Student: An arginine on one strand of the target, a DUF4430 domain-containing protein from Pontibacter, faces acidic side chains on our nanobody.

The target sequence is: MNKSKSIILALTLAVTALFSFKQYEQAASKETMTVIVSNRGGNMLVNISIAGDSSSFIQKRVKAENEHDYSGALQIIKAHQDKGWQIKNSSYTTSIEPDSDQDYYLYFLLEK

The starting nanobody is: QVQLVESGGGSVQAGGSLRLSCAASGSTSSIVEMGWYRQAPGKQRELVAAILSNGATDYADFVKGRFTISRDNAKNTVYLQMNSLKPEDTAVYYCKALSVNPRAGGKMKLYWGQGTQVTVSS

This is the structural model for those sequences.
């Protein structure tokens, strides 16, 4: 095995190991946040939790002009995006009761 | 799958108290909110109280401090302590659970109990 092949192999292994360690550190240090928006007939309640910090829980009641007006809740999410949080997942669901009272839930998972 | 079993309903005189229980079983680690709703005949089902997995609560305005929602995390059971009951509180009370599956893109599911009758006589 000549010297240049051994040196190239060693540098490649060292770079690969450093890259893997850096990827592991970044993954282990990421913060996560859950946001649940409860919309009960236009009464909107935004619940924010940061993983591993129960004292970080924030509950915000937002003003809405009607049951379809999510602008206040989305503004709260935008404020977190402006601070570097990125939306990873979102979903929604609604109640299926036979009455006319509709509850809507939005879920967002954010990472920073 | 989540199943909800309600108990504690019944008849009581005005001014009395009742304690409702809702035991959750199955995939309970996915539950992010549990709560109580009520429906009187001819009326819409309405929120009474809700509690999130982190302990935060939400109460309807008509509760006015008469009812307290609480949770026993070890038993996956939510309670509604109902004090100073009025005839207007007569309804079927339903337990609800909201689950979120992060491995399925944050898909949410709602589960309902069968309901328990609360009757308050004047």
């Amino acid at each position: 095995m000549n010297k240049s092949k051994s040196i190239i192999l060693a540098l490649t292994l060292a770079v690969t190991a450093l890259f893997s360690f850096k990827q592991y550190e970044q993954a282990a240090s990421k913060e996560t946040m859950t946001v649940i928006v409860s919309n009960r007939g236009g009464n909107m309640l935004v619940n924010i939790s940061i993983a591993g910090d129960s004292s970080s829980f924030i509950q915000k009641r937002v003003k809405a002009e009607n049951e379809h007006d999510y602008s206040g809740a989305l503004q709260i999410i935008k404020a977190h995006q402006d601070k570097g949080w990125q939306i990873k997942n979102s979903s929604y669901t609604t109640s299926i009761e036979p009455d006319s009272d509709q509850d809507y839930y939005l879920y967002f998972l954010l990472e920073k | 799958q989540v199943q909800l079993v309600e108990s504690g309903g019944g008849s009581v005189q005005a001014g009395g108290s009742l304690r409702l229980s809702c035991a959750a079983s199955g995939s309970t680690s996915s539950i992010v909110e549990m709560g109580w709703y009520r429906q009187a005949p001819g009326k819409q089902r309405e929120l009474v109280a809700a509690i999130l997995s982190n302990g935060a609560t939400d109460y309807a305005d008509f509760v006015k401090g008469r009812f307290t929602i609480s949770r026993d995390n070890a038993k996956n059971t939510v309670y509604l302590q109902m004090n100073s009951l009025k005839p207007e509180d007569t309804a079927v009370y339903y337990c609800k659970a909201l689950s979120v599956n992060p491995r399925a893109g944050g898909k949410m599911k709602l589960y309902w109990g069968q309901g328990t009758q609360v009757t308050v006589s004047s």

Tutor: That is the target's Arg40, numbering sequentially along each chain rather than by an antibody scheme. It forms salt bridges with the binder's Glu33 and Asp58. All structures and changes in binding here are predicted, not measured. Each round is compared with the baseline, the best design so far.

Student: Do aspartate in place of Glu33 and arginine in place of Lys107 make the binder less effective?

Tutor: Yes, it is predicted to be less effective, so the baseline stays. In CDR1, Glu33 pairs with target Arg40, while Lys107 in CDR3 only grazes target Ser91. The variant has no reliable pose. A shorter acid may struggle to reach the arginine, but the edits cannot be separated.

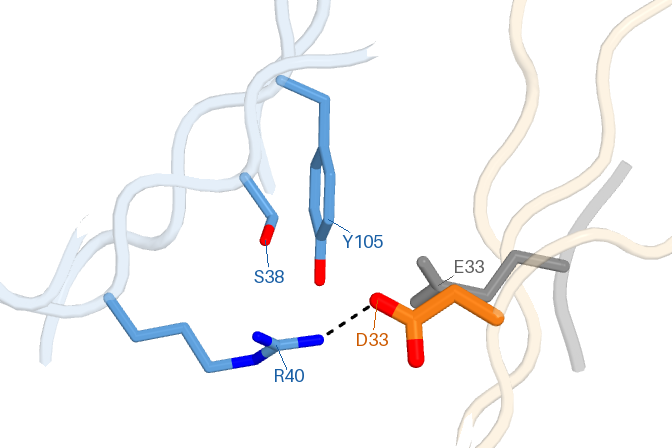
Aspartate in place of Glu33 near target Arg40 and Tyr105, with the old side chain gray, the new one orange and target residues blue. In every panel, a dashed line is a polar contact in that particular model; the text counts only contacts that most of the models share.

Student: Rate tyrosine in place of Leu52 with glutamate in place of Asp58, both in CDR2: helps, hurts or neutral?

Tutor: Helps, by prediction, and this becomes the baseline. Leu52 lies against target Asn47 and Phe57; tyrosine packs on target Ile36 and Asn47 and hydrogen-bonds to Ser38 and Asn47. Glu58 keeps the salt bridge to target Arg40 but gives up the one to Arg61. A ring with a hydroxyl plausibly suits this partly polar patch, though either edit could supply the gain.

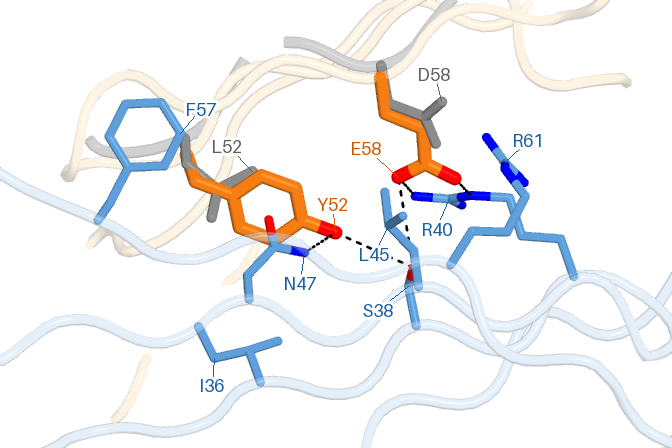
Tyrosine in place of Leu52 and glutamate in place of Asp58, with target Ile36, Ser38, Arg40 and Asn47.

Student: Characterise the outcome of glycine in place of Ala56.

Tutor: Improved binding is predicted, and we keep it. Alanine rests on target Phe57, whereas glycine only brushes Phe57 and Gln59. The contacts don't explain the gain; backbone freedom in CDR2 might.

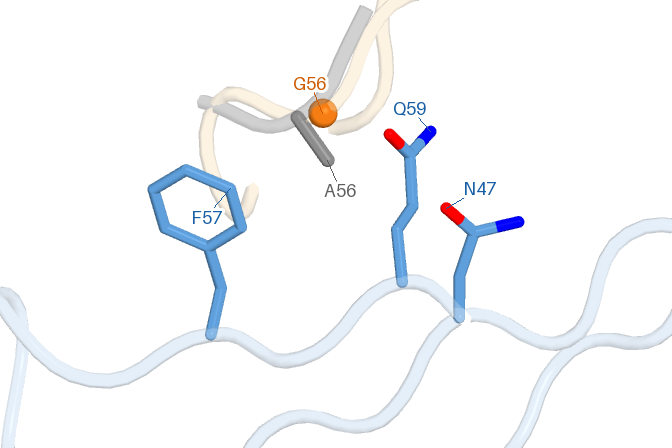
Glycine in place of Ala56, beside target Phe57 and Gln59.

Student: Would leucine in place of Gly105 hurt how the binder sticks?

Tutor: Yes, it's predicted to hurt, so glycine stays. This CDR3 glycine skims target Asn89 and Ser90. Leucine adds a backbone hydrogen bond to Asn89, but binder Asn54 loses its bond to the backbone of target Ile48. Perhaps the loop needs glycine's flexibility.

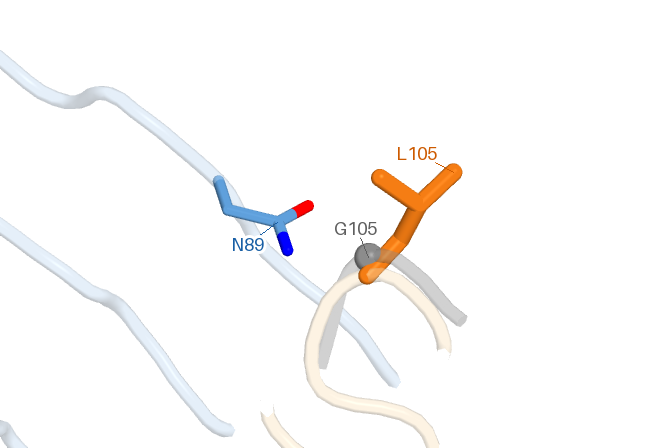
Leucine in place of Gly105, beside target Asn89.

Student: Would you expect phenylalanine in place of Gly56 to destabilise the complex?

Tutor: Yes, the model has it destabilised, and we drop the edit. The ring packs against target Phe57 and Gln59, which glycine hardly reaches. But binder Tyr52 leaves target Ile36, and binder Asn54 and Thr57 lose hydrogen bonds, suggesting that bulk displaces CDR2.

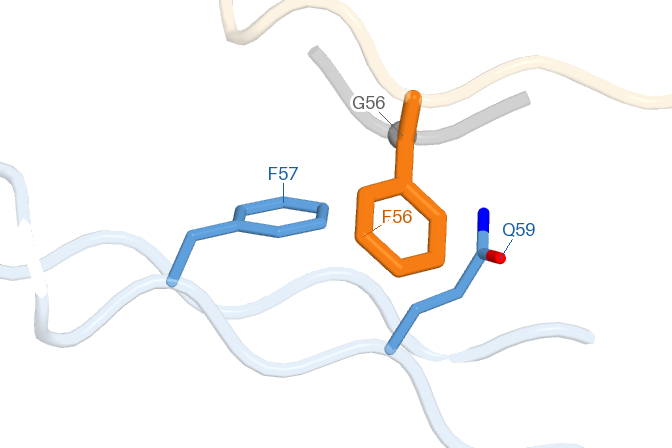
Phenylalanine in place of Gly56, with target Phe57 and Gln59.

Student: Does arginine in place of Gly56 make the binder less effective?

Tutor: Yes, far less in the prediction, so glycine remains. Its light touch on target Phe57 and Gln59 gives way to a complex that cannot be placed with confidence. A long, charged side chain probably fits badly here.

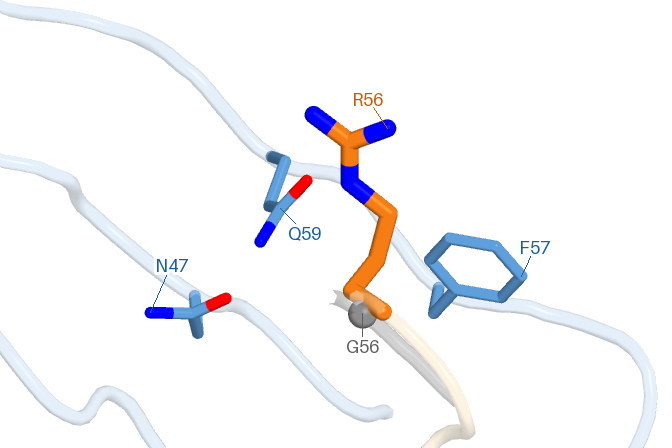
Arginine in place of Gly56, laid onto the earlier design's pose near target Asn47, Phe57 and Gln59.

Student: How do you rate isoleucine in place of Tyr52 with leucine in place of Gly105?

Tutor: They are predicted to hurt badly, and neither is kept. No dependable pose emerges. Leucine at 105 alone costs less, so losing the tyrosine's packing and hydrogen bonding around target Ile36, Ser38 and Asn47 probably adds to the damage.

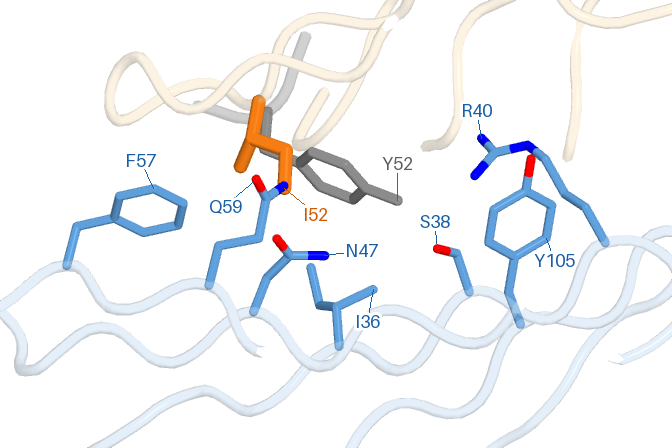
Isoleucine in place of Tyr52, among target Ile36, Ser38 and Asn47.

Student: Characterise tryptophan in place of Asn54 with histidine in place of Leu110.

Tutor: Computed binding improves, giving a new baseline. In CDR2, Asn54 hydrogen-bonds to target Ile48 and Ser49 and touches Phe57; tryptophan trades those bonds for a broad footprint over target Thr34, Ile36, Asn47, Ser49 and Phe57. In CDR3, Leu110 rests on target Ser95, while histidine also reaches Tyr105 and hydrogen-bonds to Thr93 and the Thr94 backbone. Both look useful, so the credit is unresolved.

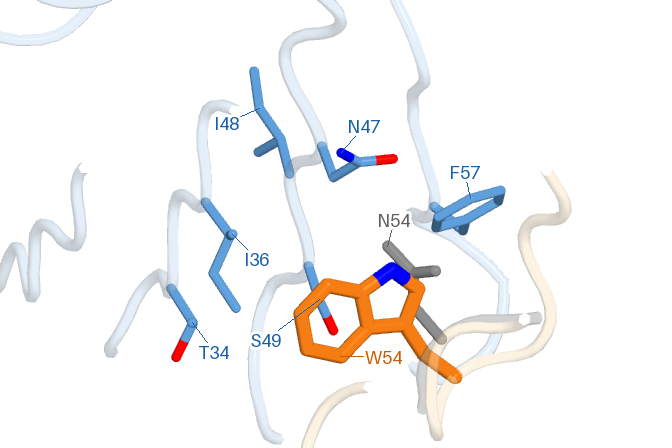
Tryptophan in place of Asn54, with target Thr34, Ile36, Asn47, Ser49 and Phe57.

Student: Would leucine in place of Tyr52, threonine in place of Gly106 and phenylalanine in place of Met108 hurt?

Tutor: Yes, they're predicted to hurt greatly, with no trustworthy pose, and all are discarded. In the baseline, Tyr52 bonds to target Asn47, the Gly106 backbone bonds to target Ser91, and Met108 spreads across the target's Ser91 to Thr93, Tyr105 and Tyr107. Stiffer residues may fit CDR3 poorly, but no single edit can be blamed.

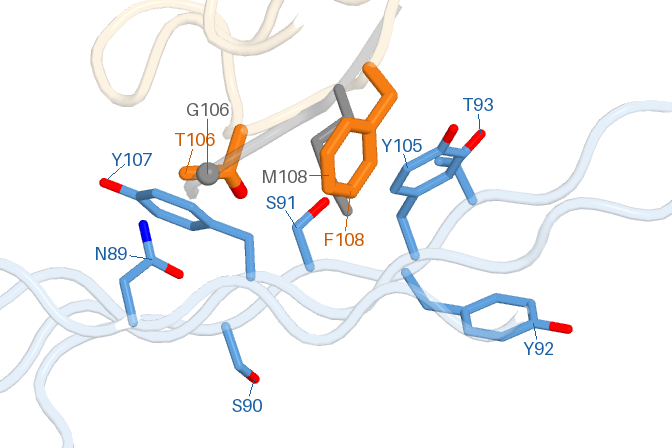
Phenylalanine in place of Met108 and threonine in place of Gly106, near target Ser91, Tyr92, Thr93, Tyr105 and Tyr107.

Student: Would you expect alanine in place of Gly56 to destabilise the complex?

Tutor: No, predicted stability stays about the same, and the baseline keeps glycine. The methyl group restores packing on target Phe57 without evident benefit. Glycine's earlier advantage seems to depend on the surrounding design.

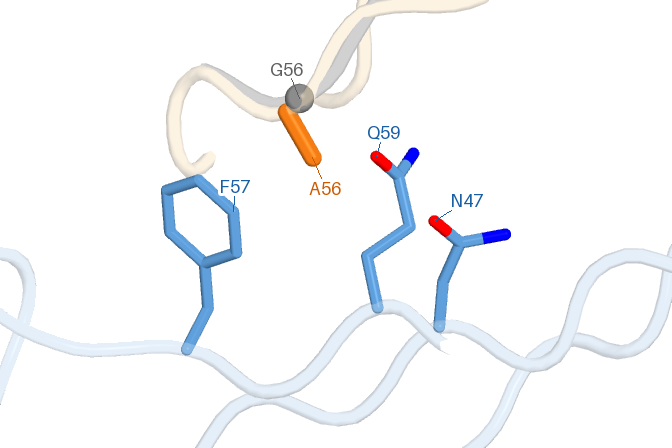
Alanine in place of Gly56, beside target Phe57.

Student: Do tyrosine in place of Trp54 and alanine in place of Glu58 make the binder less effective?

Tutor: Yes, the prediction is weaker, so both are dropped. Tyrosine keeps target Ser49 and Phe57 but misses Thr34, Ile36 and Asn47. Alanine forfeits the salt bridge to target Arg40 and a hydrogen bond to Ser38. Either loss could matter.

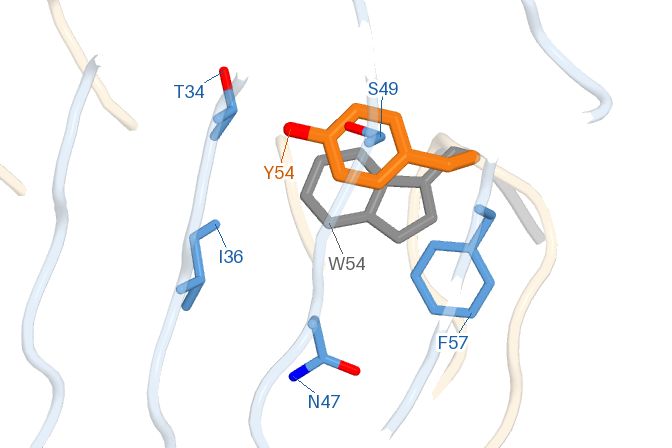
Tyrosine in place of Trp54, with target Thr34, Ile36, Ser49 and Phe57.

Student: Rate lysine in place of Gly56.

Tutor: It hurts predicted binding severely and is not kept. Like glycine, it scarcely meets target Phe57 and Gln59, and binder Gln44 loses contact with target Ser100. That hardly explains so large a drop, though it echoes arginine.

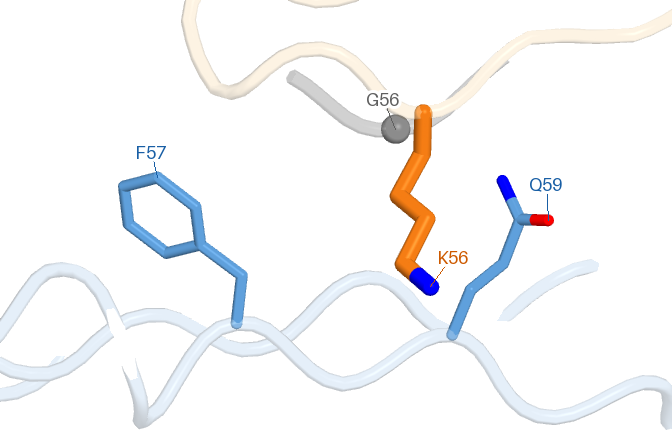
Lysine in place of Gly56, near target Phe57 and Gln59.

Student: What is the outcome of glutamate in place of Tyr52?

Tutor: Greatly impaired binding is predicted, with no credible pose, so tyrosine stays. Its ring covers target Ile36 and Asn47 and its side chain bonds to Asn47. Glutamate would remove that ring and put a charge against hydrophobic Ile36, a likely poor trade.

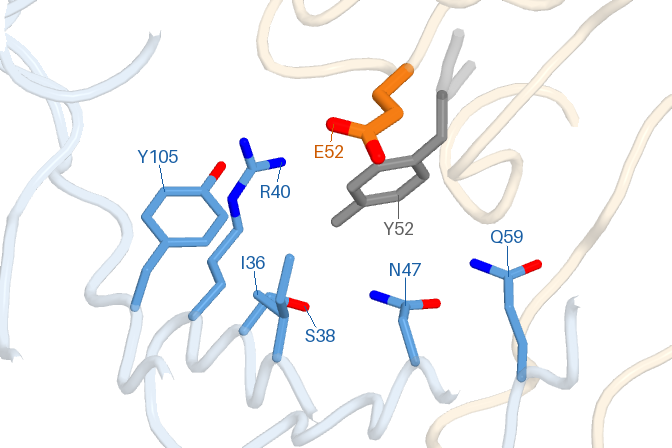
Glutamate in place of Tyr52, near target Ile36, Ser38 and Asn47.

Student: Would aspartate in place of Pro102, alanine in place of Arg103 and leucine in place of His110 hurt?

Tutor: No, they're predicted to help, and all enter the baseline. Asp102 keeps proline's backbone bond to target Asn89 and adds hydrogen bonds to Asn89 and Tyr107. Position 103 has no lasting contact either way, and Leu110 gives up histidine's bonds to target Thr93 and Thr94. Aspartate is a plausible contributor, though not isolated. Since histidine proves dispensable here, tryptophan looks the likelier source of their earlier joint gain.

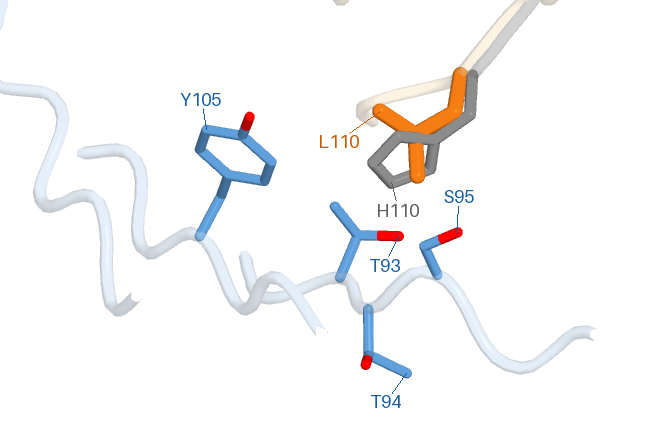
Leucine in place of His110, with target Thr93, Thr94, Ser95 and Tyr105.

Student: Would you expect phenylalanine in place of Tyr52, asparagine in place of Trp54 and aspartate in place of Glu58 to destabilise the complex?

Tutor: Yes, it is modelled as less stable, and the baseline holds. Phenylalanine still packs on target Ile36 and Asn47 but cannot hydrogen-bond. Asparagine bonds to target Asn47 and Ser49 while uncovering Thr34 and Ile36. Aspartate pairs with target Arg40 and Arg61 but loses Ser38. The added polar contacts apparently don't repay the combined losses.

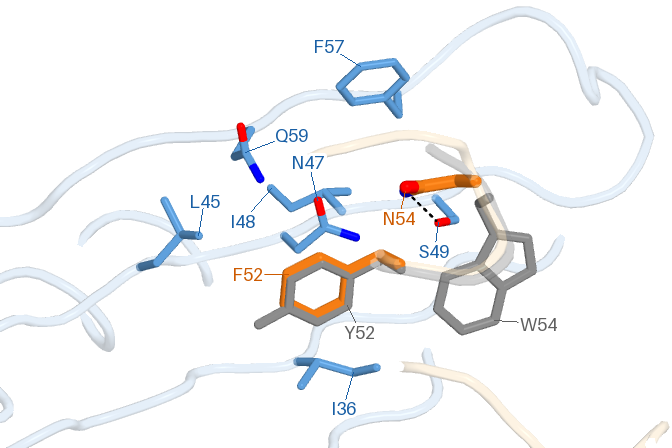
Asparagine in place of Trp54 and phenylalanine in place of Tyr52, with target Ile36, Asn47, Ser49 and Phe57.

Student: Do serine in place of Lys96, leucine in place of Gly106 and leucine in place of Met108 make the binder less effective?

Tutor: Yes, much less by prediction, so none is carried forward. Serine removes a positive charge near target Arg40, but also a hydrogen bond to target Tyr105. The backbone bond at 106 moves from target Ser91 to Asn89, and Leu108 now bonds to Ser91 while keeping much of methionine's packing. Binder Asp102 loses its hydrogen bonds, suggesting that CDR3 has slipped.

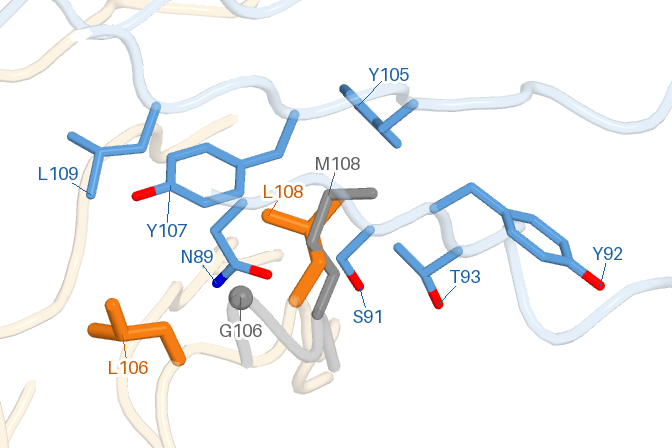
Leucine in place of Met108 and of Gly106, with target Asn89, Ser91, Tyr92, Tyr105 and Tyr107.

Student: Rate aspartate in place of Gly105.

Tutor: It hurts in the prediction, and glycine stays. Like leucine, it turns a glancing contact into a backbone bond to target Asn89, but binder Asp102 loses its bonds to target Asn89 and Tyr107. With both a hydrophobic and an acidic residue faring worse, glycine itself seems to matter.

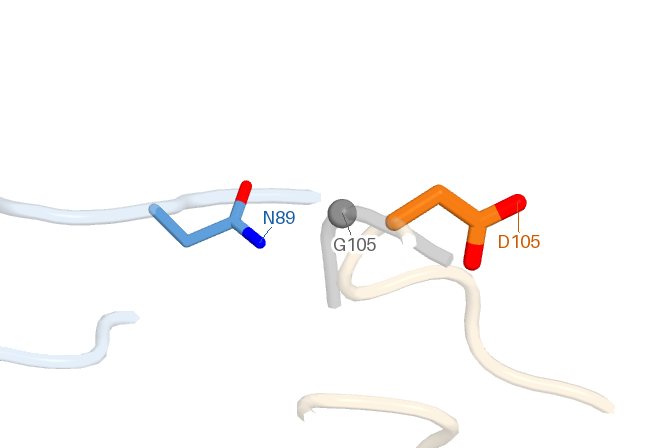
Aspartate in place of Gly105, beside target Asn89.

Student: Characterise leucine in place of Tyr52 with asparagine in place of Trp54.

Tutor: Predicted binding is impaired, so both aromatics remain. Leucine touches target Ile36 and Asn47 without tyrosine's hydrogen bond. Asparagine bonds to target Ser49 and keeps Phe57, but leaves Thr34, Ile36 and Ser54. Broad ring coverage probably serves this surface better.

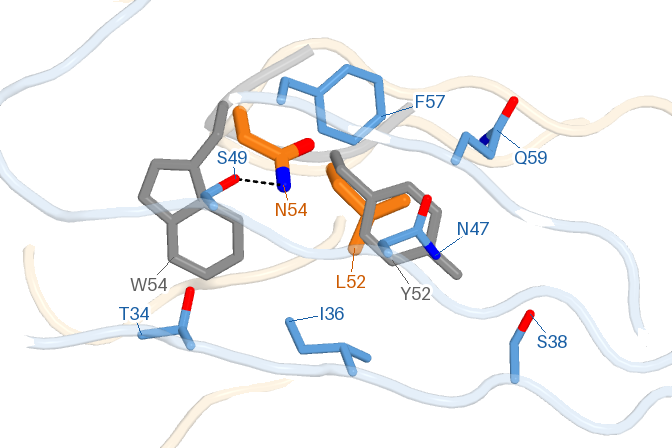
Asparagine in place of Trp54 and leucine in place of Tyr52, with target Thr34, Ile36, Asn47, Ser49 and Phe57.

Student: Would aspartate in place of Val32 hurt?

Tutor: Yes, it's predicted to hurt badly, and we keep valine. This CDR1 residue packs on target Ile36, and with aspartate no convincing pose forms. Burying a charge against that isoleucine is presumably costly.

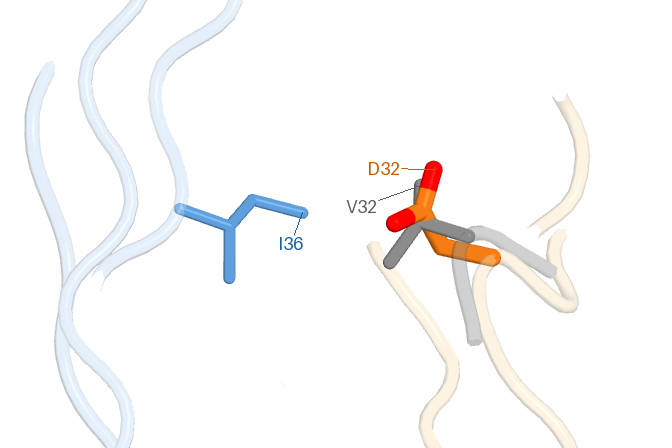
Aspartate in place of Val32, beside target Ile36.

Student: Which design comes out best overall?

Tutor: The current baseline, carrying Tyr52, Trp54, Gly56, Glu58, Asp102 and Ala103. It is predicted to bind far better than the start, with moderate confidence in the interface.

Its sequence is: QVQLVESGGGSVQAGGSLRLSCAASGSTSSIVEMGWYRQAPGKQRELVAAIYSWGGTEYADFVKGRFTISRDNAKNTVYLQMNSLKPEDTAVYYCKALSVNDAAGGKMKLYWGQGTQVTVSS

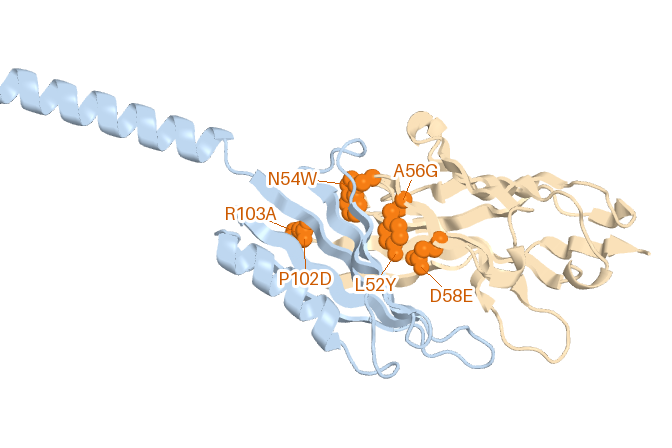
The whole final complex, with the target pale blue, the binder pale orange and side chains that differ from the start as orange spheres.

Student: So what does this target want from a binder?

Tutor: The predictions favor uncharged packing around target Ile36, from binder Val32, Tyr52 and Trp54, with the tyrosine also bonding to target Asn47. They favor glutamates at binder 33 and 58 facing target Arg40. In CDR3, they favor Met108 across the target's tyrosines, Lys96 bonding to target Tyr105, and Asp102 bonding to target Asn89 and Tyr107, although much of this evidence comes from combined edits. Binder position 56 does best as glycine or alanine, and 105 and probably 106 as glycine. The predictions argue against acids at binder 32 or 52, bulky or positive side chains at 56, and extra CDR3 contacts that cost existing hydrogen bonds.